# Changing a nanobody against a Nudix hydrolase domain

Target, a Nudix hydrolase domain-containing protein from Bacillales: MSDYIKEMRRLIGTQPLMVAGATVLCINERKELLLQYRSDADIWGLPGGVMEYGESLEETAGRELHEETGLLAGELQFIRILSGPEECHTYPNGDQIYGITAVYLARTTTGTLKITRESRELRYFPLDDLPSPLVPKARRIVNELSPEWM

Starting nanobody, numbered sequentially along its chain: QVQLVETGGGLVQPGGSLRLSCAASGFRISKSGMGWARQVPGKGLEWVSYIDTDGDTYYQSSVKGRFTISRDNAKSTVYLQMNSLKPEDTAVYYCARVLDPGKGAFMTGEVLYWGQGTQVTVSS

Structure prediction before any mutation:
């Protein structure tokens, strides 16, 4: 289950694979963004992950937020879809994965931040003072959001 | 601090073999996607081989069956065994740490860190 990409590759061979997922911008009243320091990559990033069978993208967003941070989103506001060449990974053998990422905004959450095996640290950062290193995709999302959606 | 240092390049005759090593520090290689890319003179950078966080391996069609990627977690080292080398394999070879696709929030295989590269020259 957790390796949908590999399972689908067994079924479809070398055909391009489209993979849907969601990511969550948790922004508090002080305009601070919740980021996680990922143990698997030694880098700051946004909560989120791959859609599971039977989920809406909104459900994926809420589930991944809860699993990775312990927080439950109040309402999730849809912001945009990320897709296209910048969301493509090409393996050496020519296999391609095209990501489709729904970006949601959560201005309210409940629950308490919980460190997980996947995250060494969870912190809020000012949108104009994000940490380094930061996953490039996360920085692109914030840059496109900053003046328009705050 | 993450560092990747490639060694093992050099001059070799067609049909020969080389083993490239990538010494990694500052992270656990067993928990990261790792790959080899090459810069062929006059061409852009191209992926050669990749080993994901589950240990599955991927190869460009032109090297499949000749090249083998592996890693030794105890030595924090990724290898590229290159057999039956051809003049077309002449390139600067770079080790890379890659965000493994389908893990976490990001589904693209973004390169997080590059090594400095090692030259491989295949000529008689």
């Amino acid at each position: 289950m957790s390796d949908y990409i590999k399972e689908m590759r067994r079924l479809i061979g070398t055909q391009p694979l489209m993979v849907a997922g969601a990511t969550v911008l948790c922004i508090n009243e002080r305009k601070e963004l919740l980021l996680q320091y990922r143990s698997d990559a030694d880098i700051w990033g946004l909560p989120g992950g791959v859609m599971e069978y039977g989920e809406s993208l909104e459900e994926t967003a809420g589930r991944e937020l809860h699993e990775e941070t312990g927080l439950l989103a109040g309402e999730l506001q849809f912001i945009r879809i990320l897709s296209g060449p910048e969301e493509c990974h090409t393996y050496p053998n020519g296999d391609q994965i095209y990501g489709i990422t729904a970006v949601y905004l959560a201005r309210t959450t409940t629950g308490t931040l919980k460190i997980t095996r996947e995250s060494r640290e969870l912190r809020y950062f000012p949108l104009d003072d994000l940490p380094s290193p930061l996953v490039p995709k996360a920085r692109r999302i914030v840059n496109e959001l900053s003046p328009e959606w705050m | 601090q993450v560092q990747l240092v490639e060694t093992g390049g050099g001059l070799v005759q067609p049909g020969g073999s080389l083993r490239l090593s990538c010494a990694a520090s500052g992270f656990r290689i067993s928990k990261s996607g790792m790959g080899w890319a090459r810069q062929v003179p006059g061409k852009g950078l191209e992926w050669v081989s990749y080993i994901d966080t589950d240990g599955d391996t991927y190869y460009q069609s032109s090297v499949k069956g000749r090249f083998t990627i592996s890693r030794d977690n105890a030595k924090s080292t990724v290898y590229l065994q290159m057999n039956s080398l051809k003049p077309e394999d002449t390139a600067v070879y770079y080790c890379a740490r890659v965000l493994d696709p389908g893990k976490g929030a990001f589904m693209t295989g973004e390169v997080l860190y590059w090594g400095q590269g090692t030259q491989v020259t295949v000529s008689s």

All structures and binding effects here are computed, not measured.

## Round 1: phenylalanine in place of Pro101

Is the Phe101 variant a stronger or weaker binder than the starting design?

Prediction: Weaker. Pro101, in the binder's CDR3 loop, rests against target His89, Tyr91 and Ile97. The variant cannot be placed reliably; perhaps the site needs proline's compactness or rigidity.

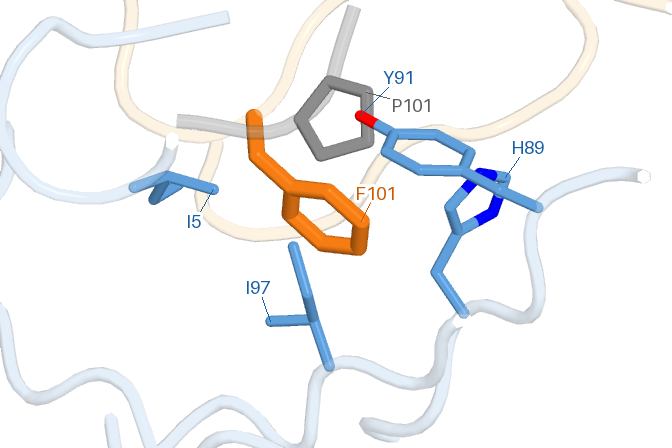
Phenylalanine (orange) in place of Pro101 (gray), with target Ile5, His89, Tyr91 and Ile97 (blue). These views use one predicted model apiece and draw its polar contacts as dashes; the text follows the consensus of the predictions, so the two can differ.

## Round 2: phenylalanine in place of Thr108

Does this change cost anything in binding?

Prediction: Yes, binding weakens. Thr108 in CDR3 lies against target Glu87 and Cys88. No dependable structure emerges, but a large ring may not fit where the small, polar threonine sits.

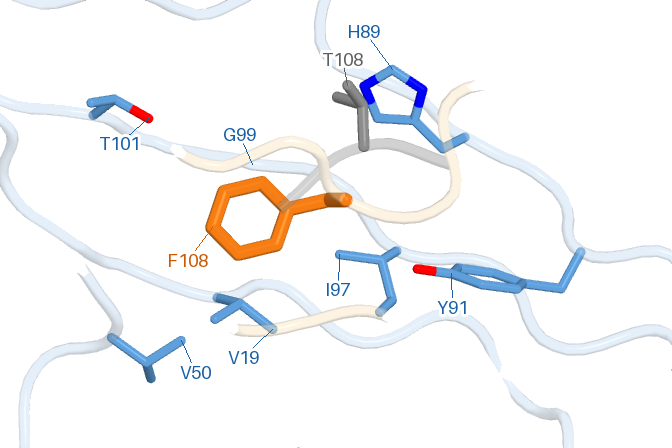
Phenylalanine in place of Thr108, with target Val19, His89 and Tyr91.

## Round 3: isoleucine in place of Asp52

Judge the Ile52 variant: does binding drop?

Prediction: Yes, sharply. Asp52 in CDR2 forms a salt bridge with target Lys6. The variant's placement is uncertain, but uncharged isoleucine cannot make that bridge, a likely reason for the drop.

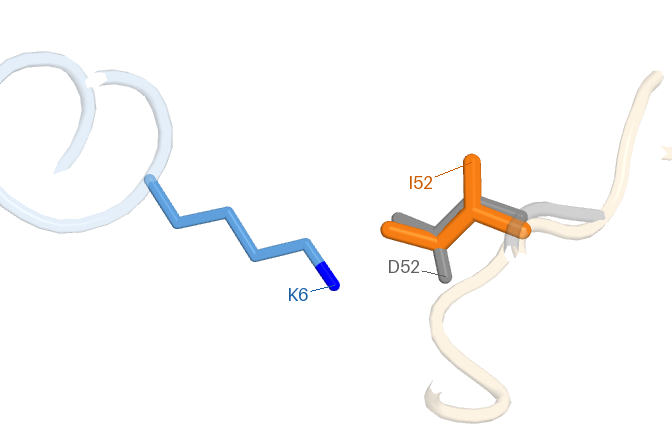
Isoleucine in place of Asp52, overlaid on the earlier design's pose, with target Lys6.

## Round 4: leucine in place of Pro101, phenylalanine in place of Met107

Would this pair make the binder better?

Prediction: Probably not; it looks worse. Pro101 adjoins the target's His89 and Tyr91 rings, while Met107, also in CDR3, meets target Val19, Gly21, Val50 and Thr101. No trustworthy model results, and this round cannot apportion blame.

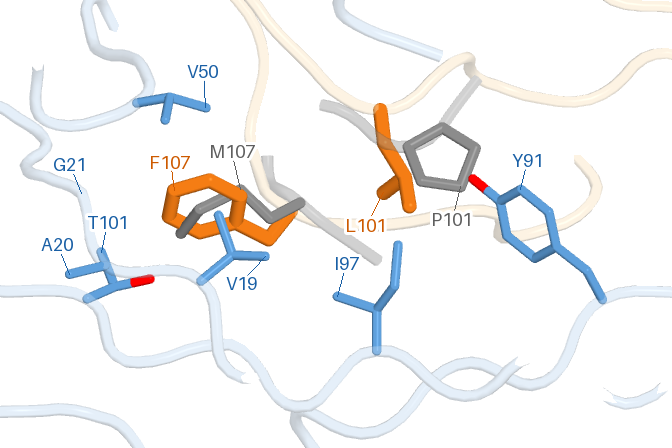
Leucine in place of Pro101 and phenylalanine in place of Met107, with target Val19, Val50 and Tyr91.

## Round 5: histidine in place of Phe106

Is the His106 variant stronger or weaker than the running best, still the starting design?

Prediction: Much stronger, and it becomes the running best. Phe106 in CDR3 contacts target Val135, Lys137 and Ala138; histidine keeps only Val135. Binder Arg28 takes over from Arg97 in a salt bridge to target Asp42, and binder Thr108 gains hydrogen bonds to target His89 and Lys137. Histidine's own contacts do not explain the gain, though these rearrangements might.

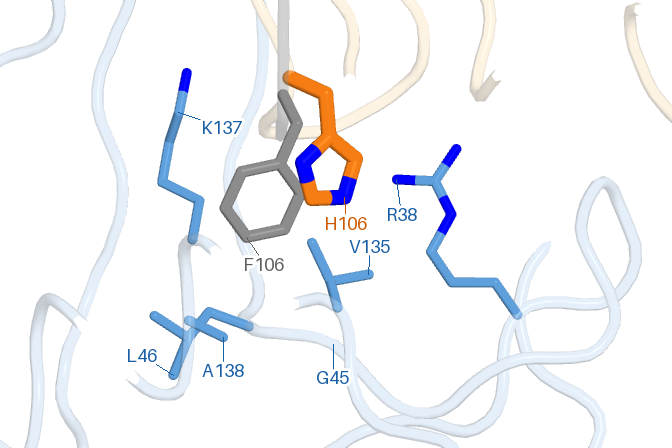
Histidine in place of Phe106, with target Val135, Lys137 and Ala138.

## Round 6: glycine in place of Ala105, proline in place of Gly109

Do these CDR3 changes cost any binding?

Prediction: No, binding improves, and both join His106 in the running best. Gly105 loses alanine's packing against target Gly48 but keeps their backbone hydrogen bond. Where Gly109 only grazes target Lys137, proline settles against target His89 and Tyr91. Proline's ring often suits aromatic surfaces, but neither change can take the credit alone.

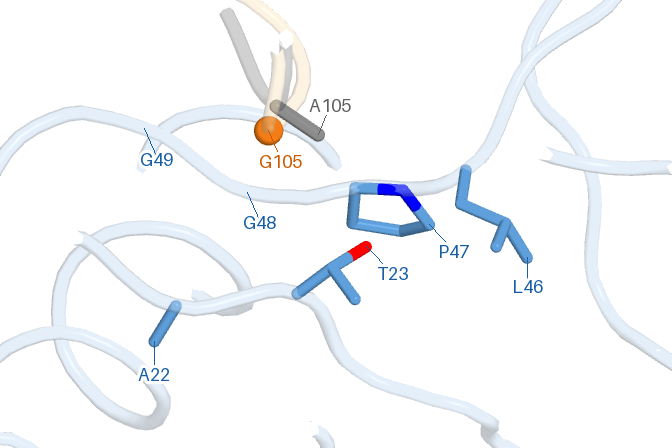
Glycine in place of Ala105, with target Thr23, Leu46 and Gly48.

## Round 7: phenylalanine in place of Tyr113

Judge the Phe113 variant: does binding drop?

Prediction: No, it holds steady, and Tyr113 stays. This CDR3 tyrosine brushes target Ile43 and Pro133, and phenylalanine brushes only Pro133. The hydroxyl seems to matter little at the interface's edge.

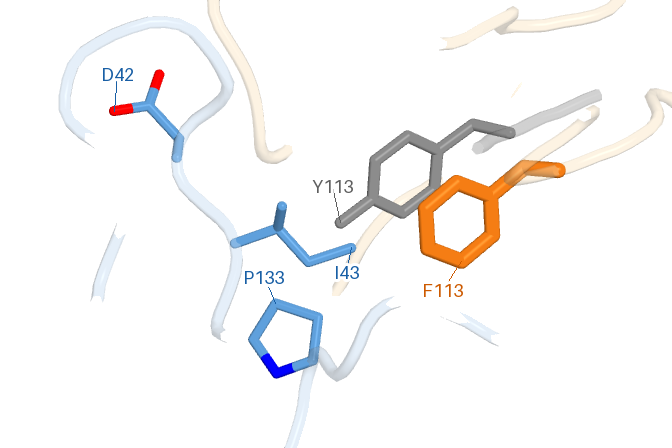
Phenylalanine in place of Tyr113, with target Ile43 and Pro133.

## Round 8: phenylalanine in place of Met107

Would Phe107 alone make the binder better?

Prediction: Probably not; it looks far worse. Methionine nestles among target Val19, Ala20, Gly21, Gly49, Val50 and Gly99. Phenylalanine keeps most of these neighbours, so contacts explain little. A flexible chain may fit this nonpolar pocket better than a rigid ring.

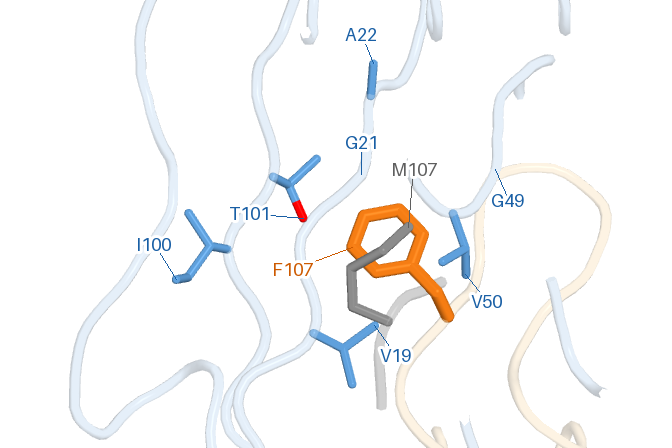
Phenylalanine in place of Met107, with target Val19, Gly21 and Val50.

## Round 9: leucine in place of Pro101

Is the Leu101 variant stronger or weaker than the running best?

Prediction: Weaker. Pro101 now touches target Met1 and Ile5 and shares a backbone hydrogen bond with target Ser2. Leucine contacts target Ile5 and Ile97 but loses that bond, possibly because the loop is less constrained.

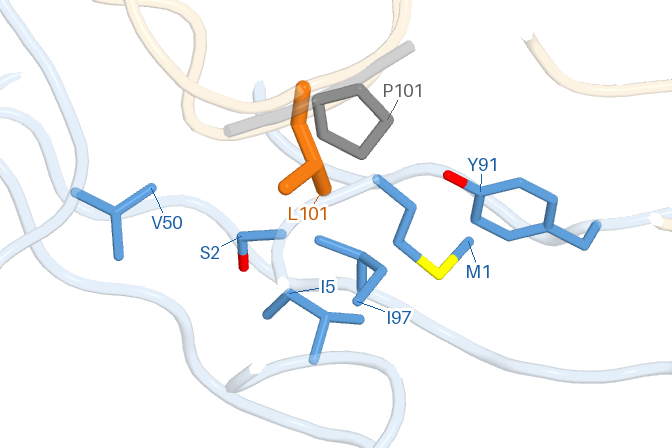
Leucine in place of Pro101, with target Met1, Ser2, Ile5 and Ile97.

## Round 10: asparagine in place of Pro109

Does Asn109 cost anything in binding?

Prediction: Yes, a great deal. Asparagine stays against target His89 and adds a hydrogen bond to it, but loses proline's contact with target Tyr91. A polar bond apparently cannot replace proline's packing and stiffness.

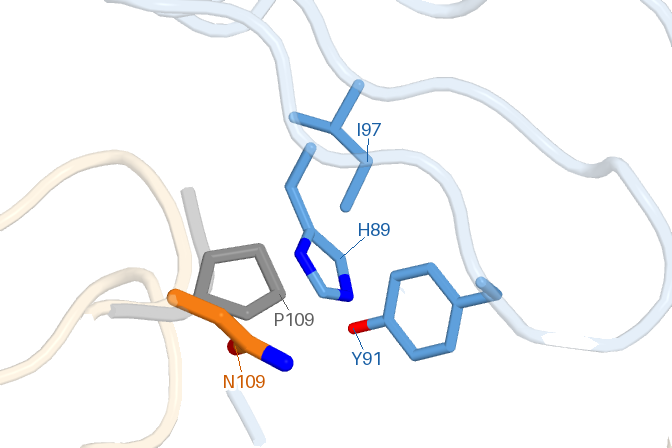
Asparagine in place of Pro109, with target His89, Tyr91 and Ile97.

## Round 11: serine in place of Gly104

Judge the Ser104 variant: does binding drop?

Prediction: Yes, it drops. Gly104 in CDR3 shares a backbone hydrogen bond with target Gly48. Serine loses it and merely skims target Arg38, Asp40, Ala41 and Leu46. A side chain may hinder the backbone's close approach.

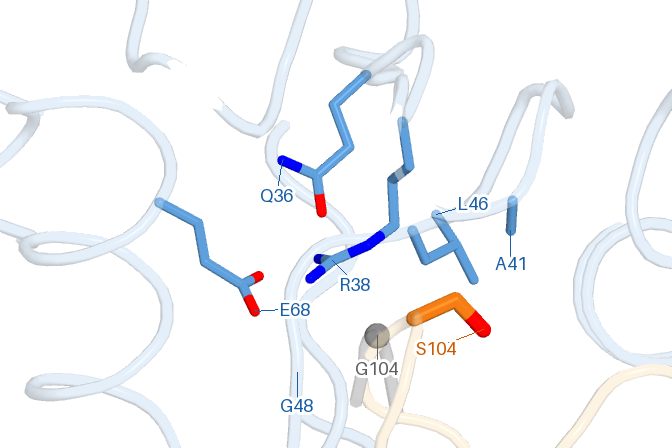
Serine in place of Gly104, with target Arg38, Leu46 and Gly48.

## Round 12: tyrosine in place of Met107, glycine in place of Pro109

Would these changes improve the binder?

Prediction: Probably not; it looks much worse, with no reliable bound arrangement. Losing methionine's fit around target Val19 and Val50, proline's contact with target His89 and Tyr91, or both could be responsible.

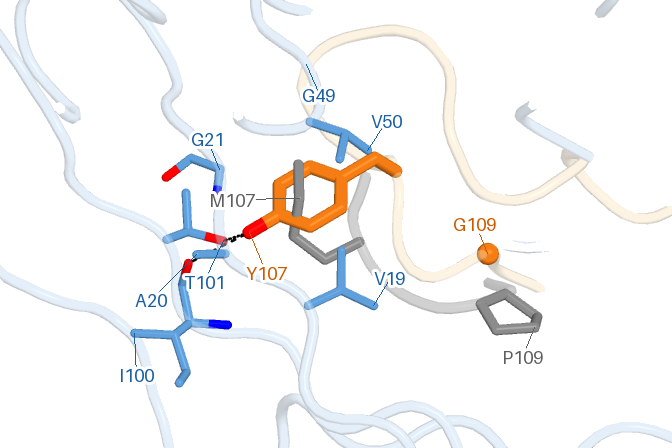
Tyrosine in place of Met107 and glycine in place of Pro109, with target Val19, Gly21 and Val50.

## Round 13: aspartate in place of His106, tyrosine in place of Met107

Is this variant stronger or weaker than the running best?

Prediction: Far weaker. His106 lies against target Val135 and Lys137, and Met107 occupies its pocket. The variant's position is unresolved; burying a charge, crowding the pocket, or both may hurt.

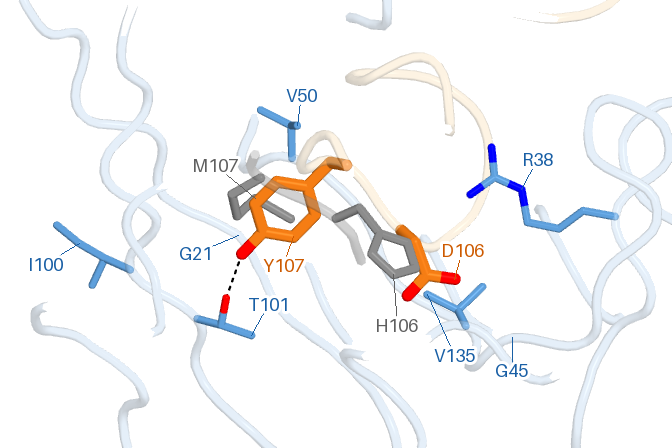
Aspartate in place of His106 and tyrosine in place of Met107, with target Val50, Thr101 and Val135.

## Round 14: tyrosine in place of Pro101

Does Tyr101 cost any binding?

Prediction: Yes, the loss is large. Tyrosine keeps target Met1 and Ile5 and adds contacts, including hydrogen bonds to target Arg9 and Asp95. However, binder Tyr50 and Tyr58 lose target Tyr91, and binder Asp54 loses its salt bridge to target Lys6. The added bulk may dislodge CDR2.

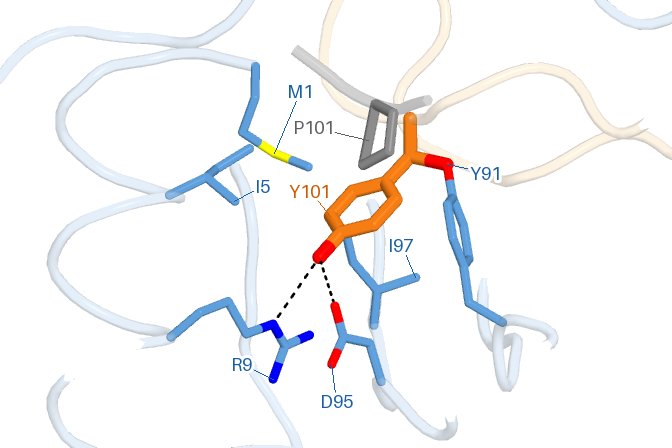
Tyrosine in place of Pro101, with target Arg9, Tyr91 and Asp95.

## Round 15: phenylalanine in place of His106

Judge the Phe106 variant: does binding drop?

Prediction: No, it climbs, giving a new running best. Phenylalanine keeps target Val135 and Lys137 and adds target Leu46, Leu82, Thr101 and Ala138, a largely nonpolar patch. This reverses round 5's preference, suggesting that Gly105, Pro109 or both let the ring seat more fully.

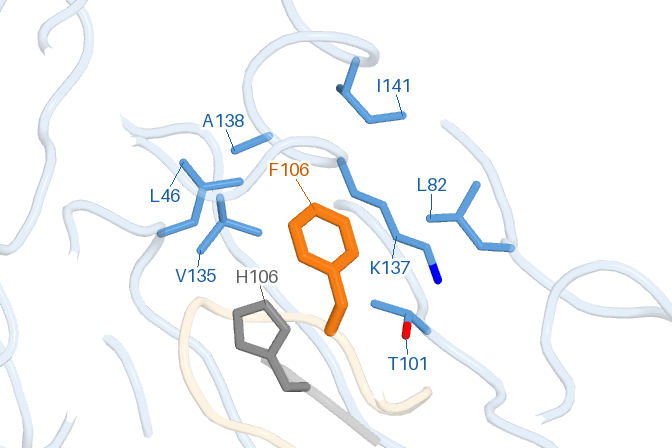
Phenylalanine in place of His106, with target Leu46, Leu82, Val135 and Ala138.

## Round 16: tyrosine in place of Asp100

Would Tyr100 make the binder better?

Prediction: Probably not; it looks far worse. Asp100 in CDR3 has no persistent target contact. Tyrosine reaches target Tyr91 and hydrogen-bonds to target Asp95, but the binder shifts: its Arg28 loses the salt bridge to target Asp42, and its Trp47 leaves target His89. Those losses may outweigh the gains.

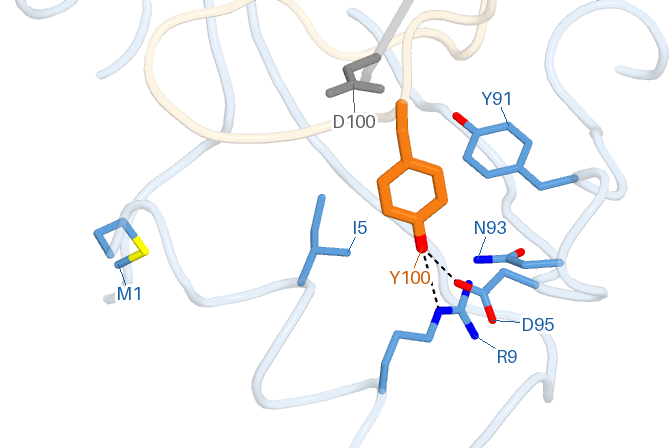
Tyrosine in place of Asp100, with target Tyr91 and Asp95.

## The overall best

The round 15 design ranks highest, with far better predicted binding than the start, from which it differs only by Gly105 and Pro109.

Final sequence: QVQLVETGGGLVQPGGSLRLSCAASGFRISKSGMGWARQVPGKGLEWVSYIDTDGDTYYQSSVKGRFTISRDNAKSTVYLQMNSLKPEDTAVYYCARVLDPGKGGFMTPEVLYWGQGTQVTVSS

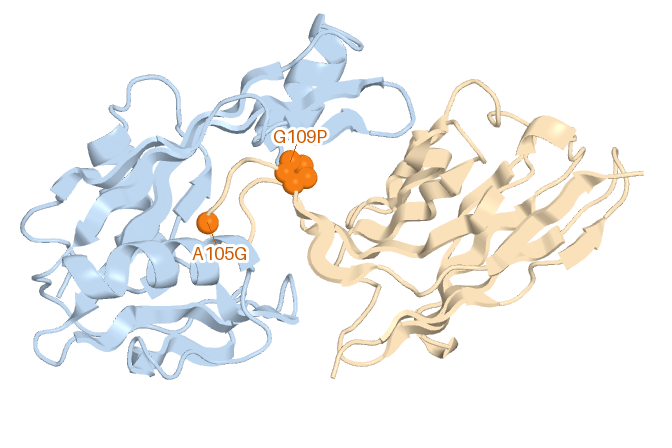
The final complex, target pale blue and binder pale orange, with side chains that differ from the start as orange spheres.

## What this target wants

The predictions favor an interface carried mainly by CDR3: flexible Met107 in the pocket around target Val19 and Val50, Pro109 against target His89 and Tyr91, and compact Pro101 beside target Ile5. They also favor glycine at binder position 104 and threonine over phenylalanine at 108. With Gly105 and Pro109 present, position 106 prefers phenylalanine against target Leu46, Leu82 and Val135; in the starting loop, histidine ranks higher. In CDR2, they favor acidic Asp52 facing target Lys6.

They disfavor aromatic rings at binder positions 100, 101 and 107, leucine at 101, serine at 104 and asparagine at 109, even when the replacement makes new contacts.